Client: The target is a DUF2622 domain-containing protein from Paraburkholderia, possibly just one domain of it.

Target sequence: MSRFITRVELYGTPSRQDYDNLHAAMEVRGFARTIRGDNGTVYKLPTATYYGEGLLTPEQVRQQAANAAFSVWNSCAVFTCEAMDSSWSGLELA

Starting antibody Fv, numbered sequentially along the heavy (HC) and light (LC) chains: VH: QVQLLESGAELARPGASVKLSCKASGYTFGTYAMQWVRQRPGQGLEWIGAISAYSGDTRYSQKFKGKATLTADTSSSTASMQLSSLASEDSAVYYCARNDFVPAYWGQGTSVTVSS VL: DIQMTQSPSSLSASLGGKVTITCKANQDINKFLAWYQHKPGKGPRLLIYYANTLLSGISSRFSGSGSGRDYSFSISNLEPEDAATYYCLQTYSATRTFGGGTKLEIK

Co-folded model of the target and the binder:
């Protein structure tokens, strides 16, 4: 299973509800809003940043994320990379 | 190792309700969605719906709106499906599956039999 | 919901032969389609995803193809263990949809 980090940005003047709708659309497609550290502790990712594991390539994961984003907003950017390792600071506990 | 353990077989009468459970292990339950699928005898697989264990948000197939209600309990790492107003056509094997980009982790199935 | 039309609904074939199953979506699903094998008493088994990508550990006798709305799945050099029901699943939409299934019998 490959691991992926995806960031979605909604352009224009999205409301909080628009981001909530994005989160729901992403979550039911296998994108998580949390990430697990080496010690098992679970952290919240930054807004509209998602973790996923799966069988797809980065391009295919990005397409899935774009499908979710365009189902709720018509102008967005989507960035996906395959994560070999991750590091973070300042994240809230989930 | 991701494992999904479904509850045991159910016998019910028409008009009753049953609640099926799917206990997850080997991953952080609250970070992923869970989906449900059924197979009636002699019929194909039917996708029922999915629930985010994180937010509680759901998606249902049109056919199962009003029939199925999905819930998730992070404290027990258990996803549940309540089937209401049972009829003979609800007799089936019901599967849970972790809702990955492409679902690969499935429960063993729960048999529900509705008889008068 | 996206409609998936799978054909045929059943077929019989001889050991060592080849079979082909098709699924047609009522809209473009951009190759977000998976193929599953299902045997009684077990959960569905993933074989192929993204239309044509074979899951690691699955025999290369299984193959998939297609794009847009039209997809195909084939099994070559049939073995007795291939007797099962096969399903396509569109994974394009959040409300996923199976094809009607194809029951394969091996003579």
């Amino acid at each position: 299973m490959s691991r992926f980090i995806t960031r979605v940005e909604l352009y224009g003047t999205p409301s909080r509800q628009d981001y909530d709708n994005l989160h729901a659309a992403m979550e039911v497609r296998g994108f998580a809003r949390t990430i697990r550290g080496d010690n098992g502790t679970v952290y919240k990712l930054p807004t509209a940043t998602y973790y996923g594991e799966g069988l797809l390539t980065p391009e295919q994961v990005r397409q899935q994320a774009a499908n979710a984003a365009f189902s709720v907003w018509n102008s967005c950017a989507v960035f996906t990379c395959e994560a070999m390792d991750s590091s973070w600071s300042g994240l809230e506990l989930a | 190792q991701v494992q999904l353990l479904e509850s045991g077989a159910e016998l019910a009468r028409p008009g009753a309700s049953v609640k099926l459970s799917c206990k997850a292990s080997g991953y952080t339950f609250g970070t992923y969605a869970m989906q449900w699928v059924r197979q009636r005898p002699g019929q194909g697989l039917e996708w029922i719906g999915a629930i985010s264990a994180y937010s509680g948000d759901t998606r249902y197939s049109q056919k199962f709106k009003g029939k199925a209600t999905l819930t998730a309990d992070t404290s027990s790492s258990t996803a549940s499906m309540q089937l209401s107003s049972l009829a003979s056509e609800d007799s089936a094997v019901y599967y849970c599956a972790r809702n990955d980009f492409v679902p690969a982790y499935w429960g063993q199935g729960t048999s529900v039999t509705v008889s008068s | 919901d996206i409609q998936m039309t799978q054909s045929p609904s059943s077929l019989s074939a001889s050991l060592g032969g080849k079979v082909t199953i098709t699924c047609k979506a009522n809209q473009d699903i951009n190759k977000f389609l998976a193929w599953y094998q299902h045997k009684p008493g077990k959960g569905p088994r993933l074989l192929i995803y993204y239309a044509n990508t074979l899951l690691s550990g699955i025999s290369s006798r299984f193959s998939g193809s297609g794009s847009g709305r039209d997809y195909s799945f084939s099994i070559s050099n049939l073995e007795p263990e291939d007797a099962a029901t096969y399903y396509c699943l569109q994974t394009y939409s959040a409300t996923r949809t199976f094809g009607g299934g194809t029951k394969l019998e091996i003579k």

Consultant: All the structures and binding outcomes here are computer predictions rather than measurements.

Client: What happens with histidine in place of HC Tyr32 and aspartate in place of LC Ser93?

Consultant: Computed binding is essentially unchanged, so the starting design remains the running best. Histidine, like tyrosine, only grazes target Glu53. The aspartate forms a salt bridge with target Arg29, which serine hardly reached, but the pair brings no net gain.

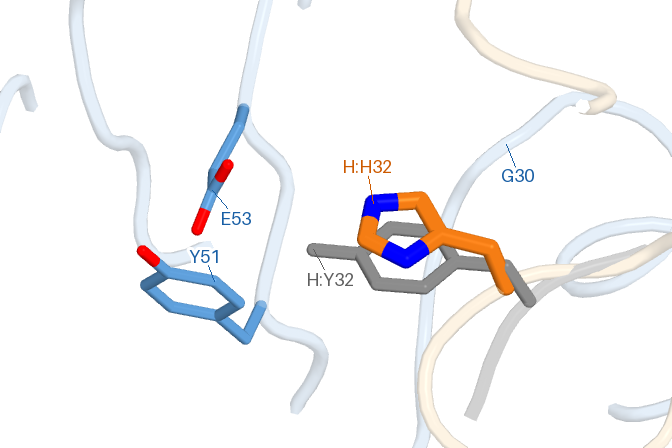
Histidine in place of HC Tyr32 near target Glu53, with the old side chain gray, the new orange and the target blue. These views use one predicted model apiece and draw its polar contacts as dashes; some don't hold up in repeat predictions, and the text doesn't count them.

Client: What about valine in place of HC Arg98 and histidine in place of HC Phe101?

Consultant: The predicted effect is negative. Neither residue at 98 holds a steady contact. Phe101 nestles among target Phe4, Phe31, Leu56, Val61 and the Gly52 to Gly54 stretch. Histidine hydrogen-bonds to the target Arg29 backbone but covers less of this largely hydrophobic pocket, and hydrogen bonds to target Glu27 and Val28 disappear elsewhere.

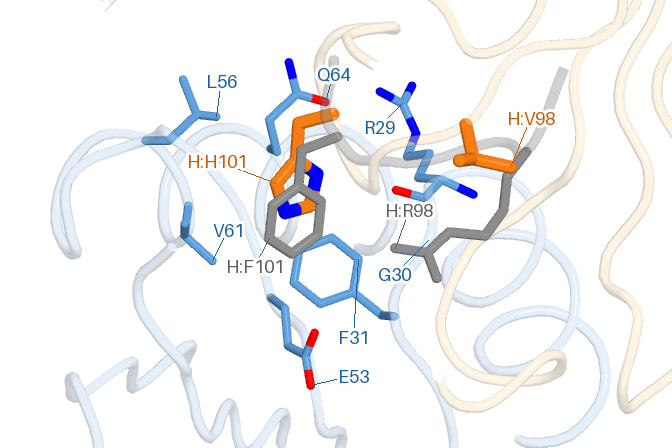
Histidine in place of HC Phe101 and valine in place of HC Arg98, with target Arg29, Phe31 and Leu56.

Client: And leucine in place of HC Phe101, with aspartate in place of LC Thr91?

Consultant: Computed binding goes down sharply, and no reliable bound arrangement emerges. Originally, Phe101 fills its pocket and the Thr91 backbone hydrogen-bonds to target Gln64. I cannot say what the new residues touch.

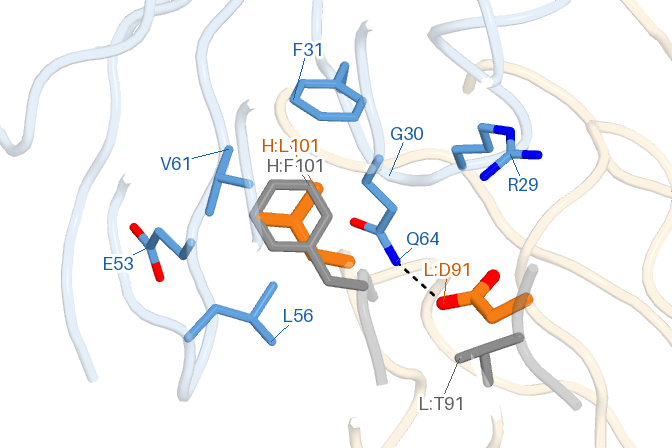
Leucine in place of HC Phe101 and aspartate in place of LC Thr91, with target Phe31, Leu56 and Gln64.

Client: Suppose leucine in place of HC Phe101 comes with isoleucine in place of LC Thr91?

Consultant: That is expected to reduce affinity greatly, again leaving the binding geometry uncertain. The shared leucine may be a poor substitute for a broad, flat ring, but both mutants also alter Thr91, so the cause stays open.

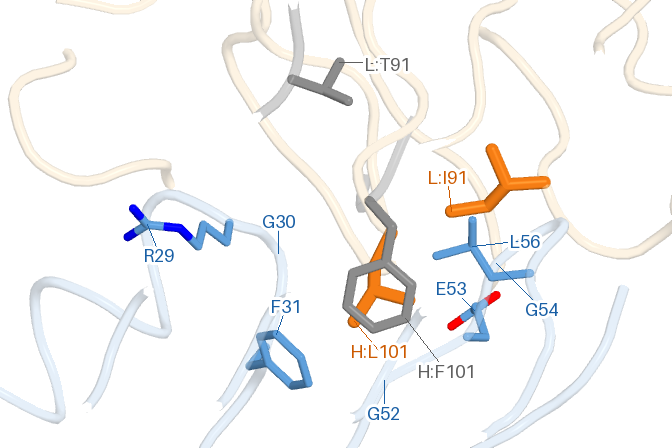
Leucine in place of HC Phe101 and isoleucine in place of LC Thr91, with target Phe31, Glu53 and Leu56.

Client: How about aspartate in place of HC Tyr54 and threonine in place of LC Phe32?

Consultant: The predicted effect is strongly negative, with no trustworthy placement on the target. Tyr54 lies against target Arg33 and Thr34, and Phe32 spans target Gln60, Gln63 and Gln64. Small polar residues probably cannot supply that much surface.

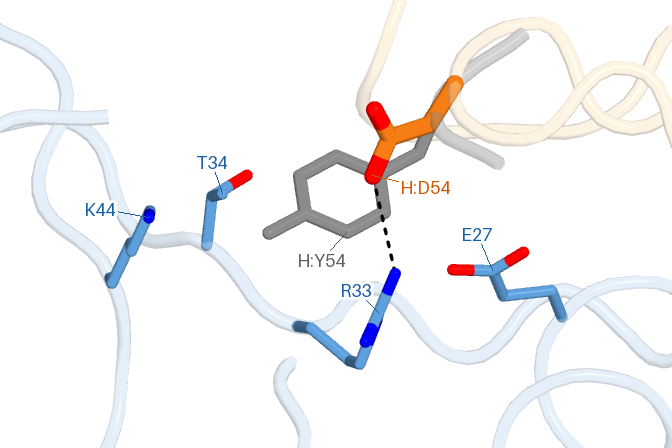
Aspartate in place of HC Tyr54, with target Arg33 and Thr34.

Client: What comes of glycine in place of HC Arg98 and tyrosine in place of HC Asn99?

Consultant: Computed binding goes down. Position 98 still has no stable partner. Asn99 hydrogen-bonds to the target Val28 backbone, whereas tyrosine rests against target Met1 and Leu55. Losing that polar anchor may matter, as may glycine loosening the CDR-H3 loop.

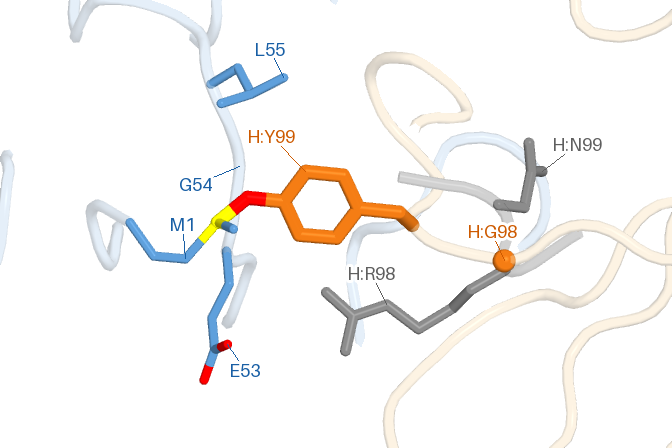
Tyrosine in place of HC Asn99 and glycine in place of HC Arg98 near target Met1 and Leu55, with the old binder overlaid on the new pose.

Client: And histidine in place of HC Tyr32, with arginine in place of LC Tyr50?

Consultant: This mutant is expected to reduce affinity. His32 again just brushes target Glu53. Arginine extends Tyr50's contact with target Gln60 to Leu55, Leu56 and Thr57, but neighboring LC Tyr49 loses its hydrogen bond to target Leu55 and its contact with Leu56. The long side chain may be intruding on its neighbor.

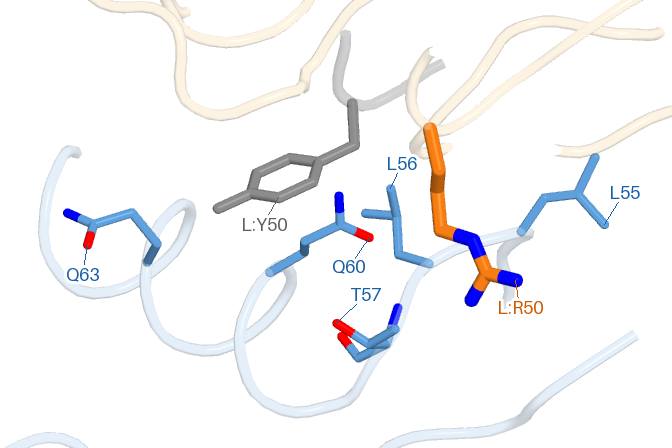
Arginine in place of LC Tyr50, with target Leu55, Leu56, Thr57 and Gln60.

Client: What about histidine in place of HC Tyr32, with alanine in place of HC Ser52?

Consultant: Computed binding goes up, and this becomes the running best. His32 remains marginal beside target Glu53. Alanine stays against target Glu27 without serine's hydrogen bond, while HC Thr28 picks up target Arg36 and HC Tyr54 leaves target Arg33. These contacts do not clearly explain the gain, though that hydrogen bond appears dispensable.

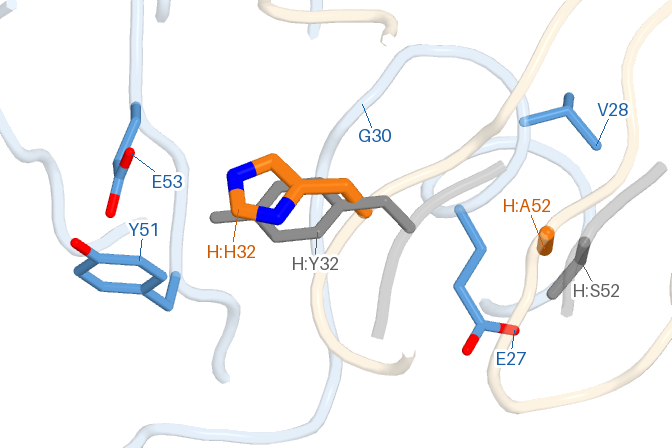
Alanine in place of HC Ser52 and histidine in place of HC Tyr32, with target Glu27 and Glu53.

Client: On that background, what do serine in place of LC Tyr50 and histidine in place of LC Thr91 do?

Consultant: They have a large negative predicted effect. Serine hydrogen-bonds to target Gln60, where the tyrosine ring rested, and histidine preserves the backbone bond to target Gln64. Lost ring surface or crowding at 91 could be responsible.

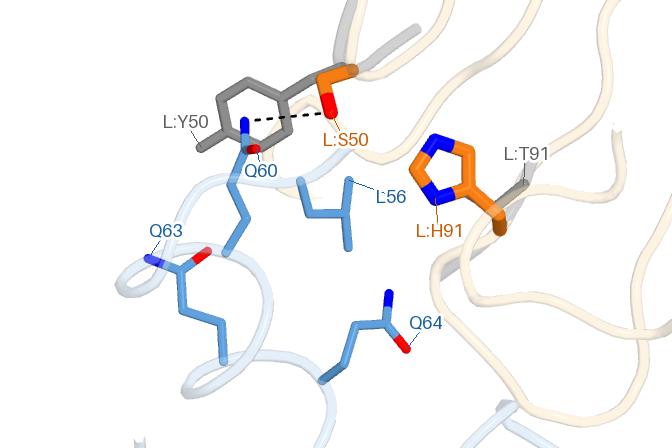
Serine in place of LC Tyr50 and histidine in place of LC Thr91, with target Gln60 and Gln64.

Client: And isoleucine in place of LC Tyr50, with lysine in place of LC Arg96?

Consultant: Computed binding falls. Isoleucine keeps the contact with target Gln60 and adds Leu56, while lysine loses arginine's faint touch on target Arg29. The contacts offer little explanation, though a branched side chain may fit less well than a flat ring.

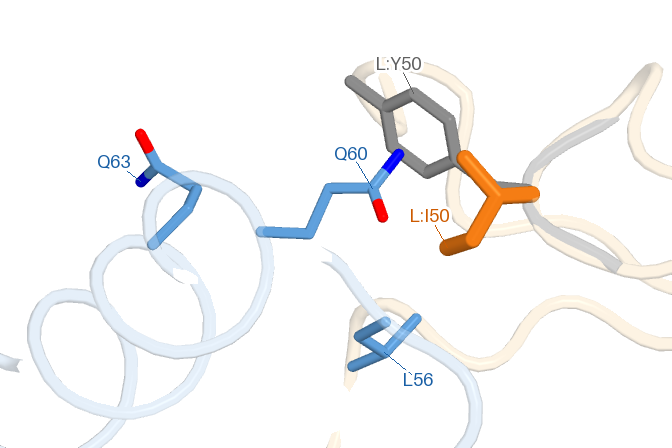
Isoleucine in place of LC Tyr50, with target Leu56 and Gln60.

Client: How do glutamate in place of HC His32 and threonine in place of LC Phe32 fare?

Consultant: They are expected to reduce affinity substantially. Glutamate puts a negative charge beside target Glu53, which histidine merely skimmed. Threonine gives up phenylalanine's spread across the target glutamines, scarcely reaching Gln64, and LC Thr91 loses its bond there. Repulsion and lost packing could both contribute.

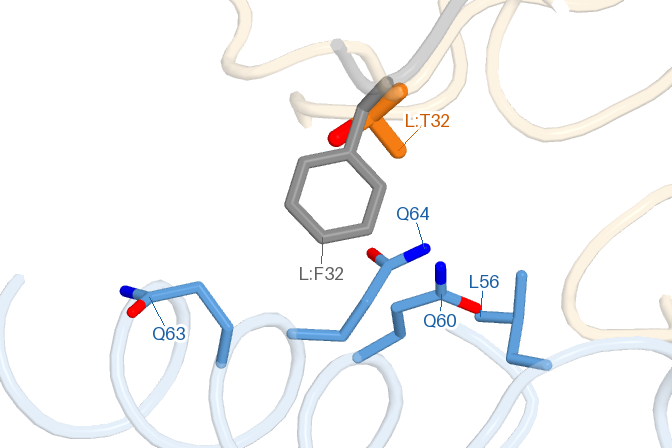
Threonine in place of LC Phe32, with target Gln60, Gln63 and Gln64.

Client: What about asparagine in place of LC Tyr50 and aspartate in place of LC Tyr92?

Consultant: Computed binding drops steeply. Asparagine stays against target Gln60 and adds a hydrogen bond. Aspartate retains the backbone bond to target Arg29 and trades ring contact with target Asn67 for another hydrogen bond. Such bonds compete with water and apparently fail to compensate for the missing rings.

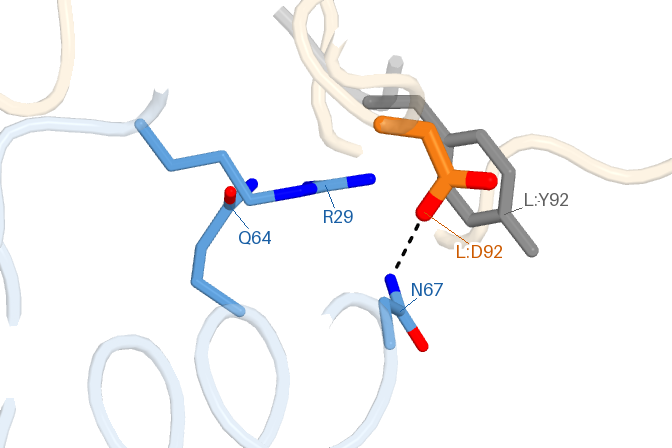
Aspartate in place of LC Tyr92, with target Arg29 and Asn67.

Client: And tryptophan in place of HC Phe101, with tryptophan in place of LC Tyr49?

Consultant: The predicted effect is negative. Trp101 keeps most pocket contacts but loses target Gly30 and gains none. Trp49 still lies against target Leu55 and Leu56, without tyrosine's hydrogen bond to the Leu55 backbone. The extra bulk seems to offer nothing in return.

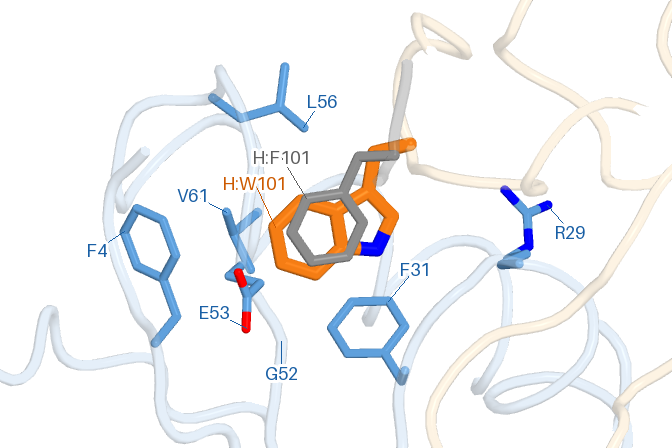
Tryptophan in place of HC Phe101, with target Phe4, Phe31, Leu56 and Val61.

Client: What happens with threonine in place of HC Gly30 and isoleucine in place of HC Thr31?

Consultant: This pair is expected to enhance affinity and is carried into the running best. Thr30 lightly touches target Val42 as well as Thr34. Isoleucine keeps the old contact with target Thr34 and reaches Tyr51, while HC His32 settles against target Glu53 and HC Ala52 against Val28. More nonpolar surface along the target's strands plausibly helps.

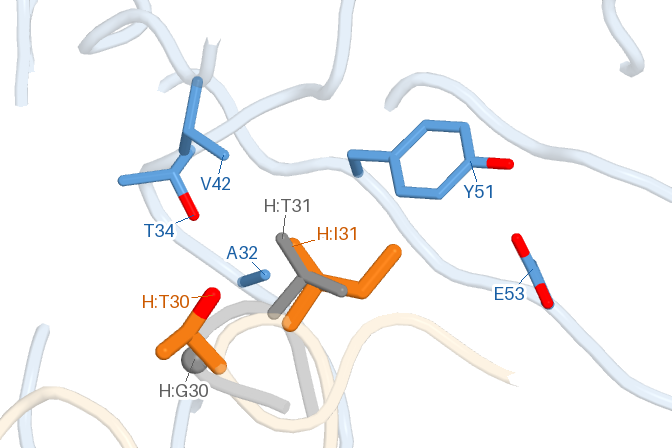
Isoleucine in place of HC Thr31 and threonine in place of HC Gly30, with target Thr34, Val42 and Tyr51.

Client: How about threonine in place of LC Asn30 and leucine in place of LC Tyr49?

Consultant: Computed binding goes down. Position 30 remains peripheral, near target Gln63. Leucine still meets target Leu55 but loses Leu56 and the backbone hydrogen bond, despite some HC gains elsewhere. Tryptophan also lacked that bond, suggesting that tyrosine's hydroxyl matters.

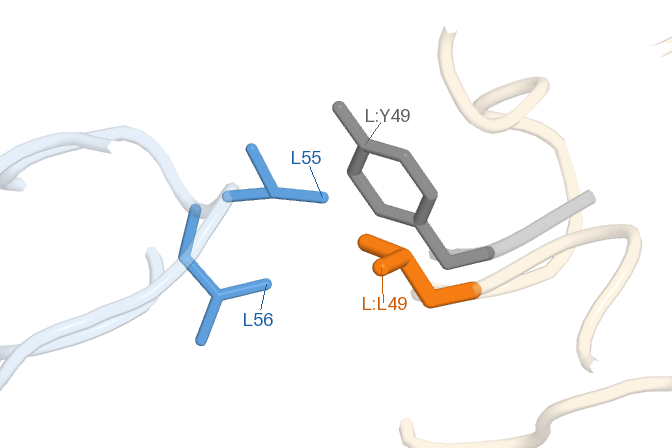
Leucine in place of LC Tyr49, with target Leu55 and Leu56.

Client: And tyrosine in place of HC Asp57, with valine in place of HC Ala104?

Consultant: The predicted effect is positive, so both join the running best. Aspartate touched target Ala24 but sat near the like-charged Glu27. Tyrosine removes that likely repulsion and lies along target His23, Ala24 and Glu27. Valine reaches target Met1, which alanine did not hold. HC Arg98 also gains a salt bridge with target Glu53, and HC Thr30 a backbone bond to Thr34. Either replacement could drive the gain.

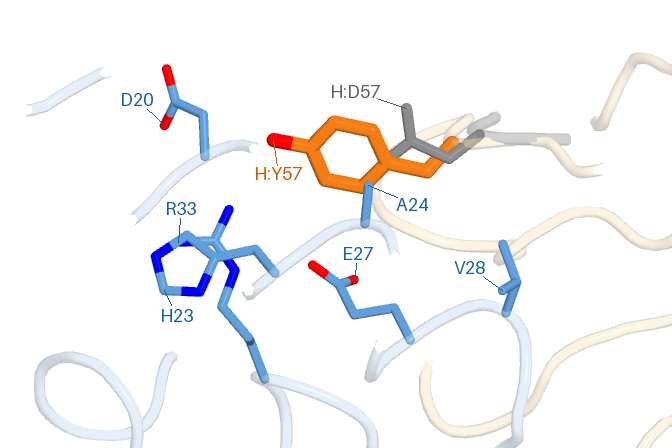
Tyrosine in place of HC Asp57, with target His23, Ala24 and Glu27.

Client: Which design comes out best overall?

Consultant: That one, with a confidently modelled interface and far better predicted binding than the start. Its replacements are all in HC: Thr30, Ile31, His32, Ala52, Tyr57 and Val104.

Final sequences: VH: QVQLLESGAELARPGASVKLSCKASGYTFTIHAMQWVRQRPGQGLEWIGAIAAYSGYTRYSQKFKGKATLTADTSSSTASMQLSSLASEDSAVYYCARNDFVPVYWGQGTSVTVSS VL: DIQMTQSPSSLSASLGGKVTITCKANQDINKFLAWYQHKPGKGPRLLIYYANTLLSGISSRFSGSGSGRDYSFSISNLEPEDAATYYCLQTYSATRTFGGGTKLEIK

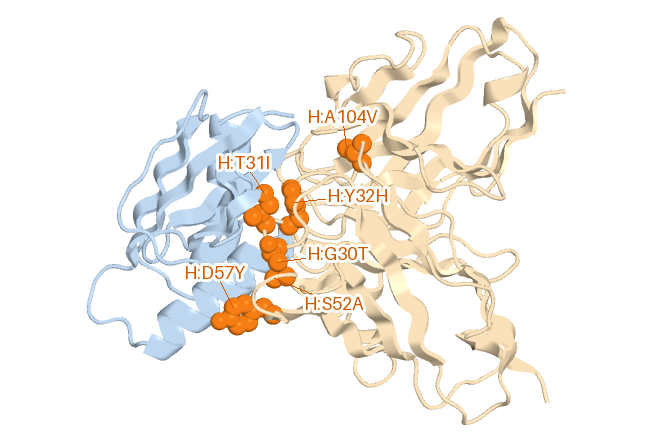
The whole final complex, with the target pale blue, the binder pale orange and the changed side chains as orange spheres.

Client: So what does this target want from a binder?

Consultant: The replacements came in pairs, so individual roles are inferred. The predictions favor phenylalanine at HC 101 in the hydrophobic pocket, with HC Asn99 and LC Tyr49 bonding to the target backbone at Val28 and Leu55. They favor aromatic rings at LC 32, 50 and 92 along the target helix from Gln60 to Asn67, and retaining HC Tyr54 and LC Thr91.

Predicted gains come with a small residue at HC 52, threonine at HC 30, and hydrophobic or aromatic surface at HC 31, 57 and 104. The predictions argue against acidic side chains near target Glu27 or Glu53, and against trading interface rings for small polar residues, even when those add hydrogen bonds.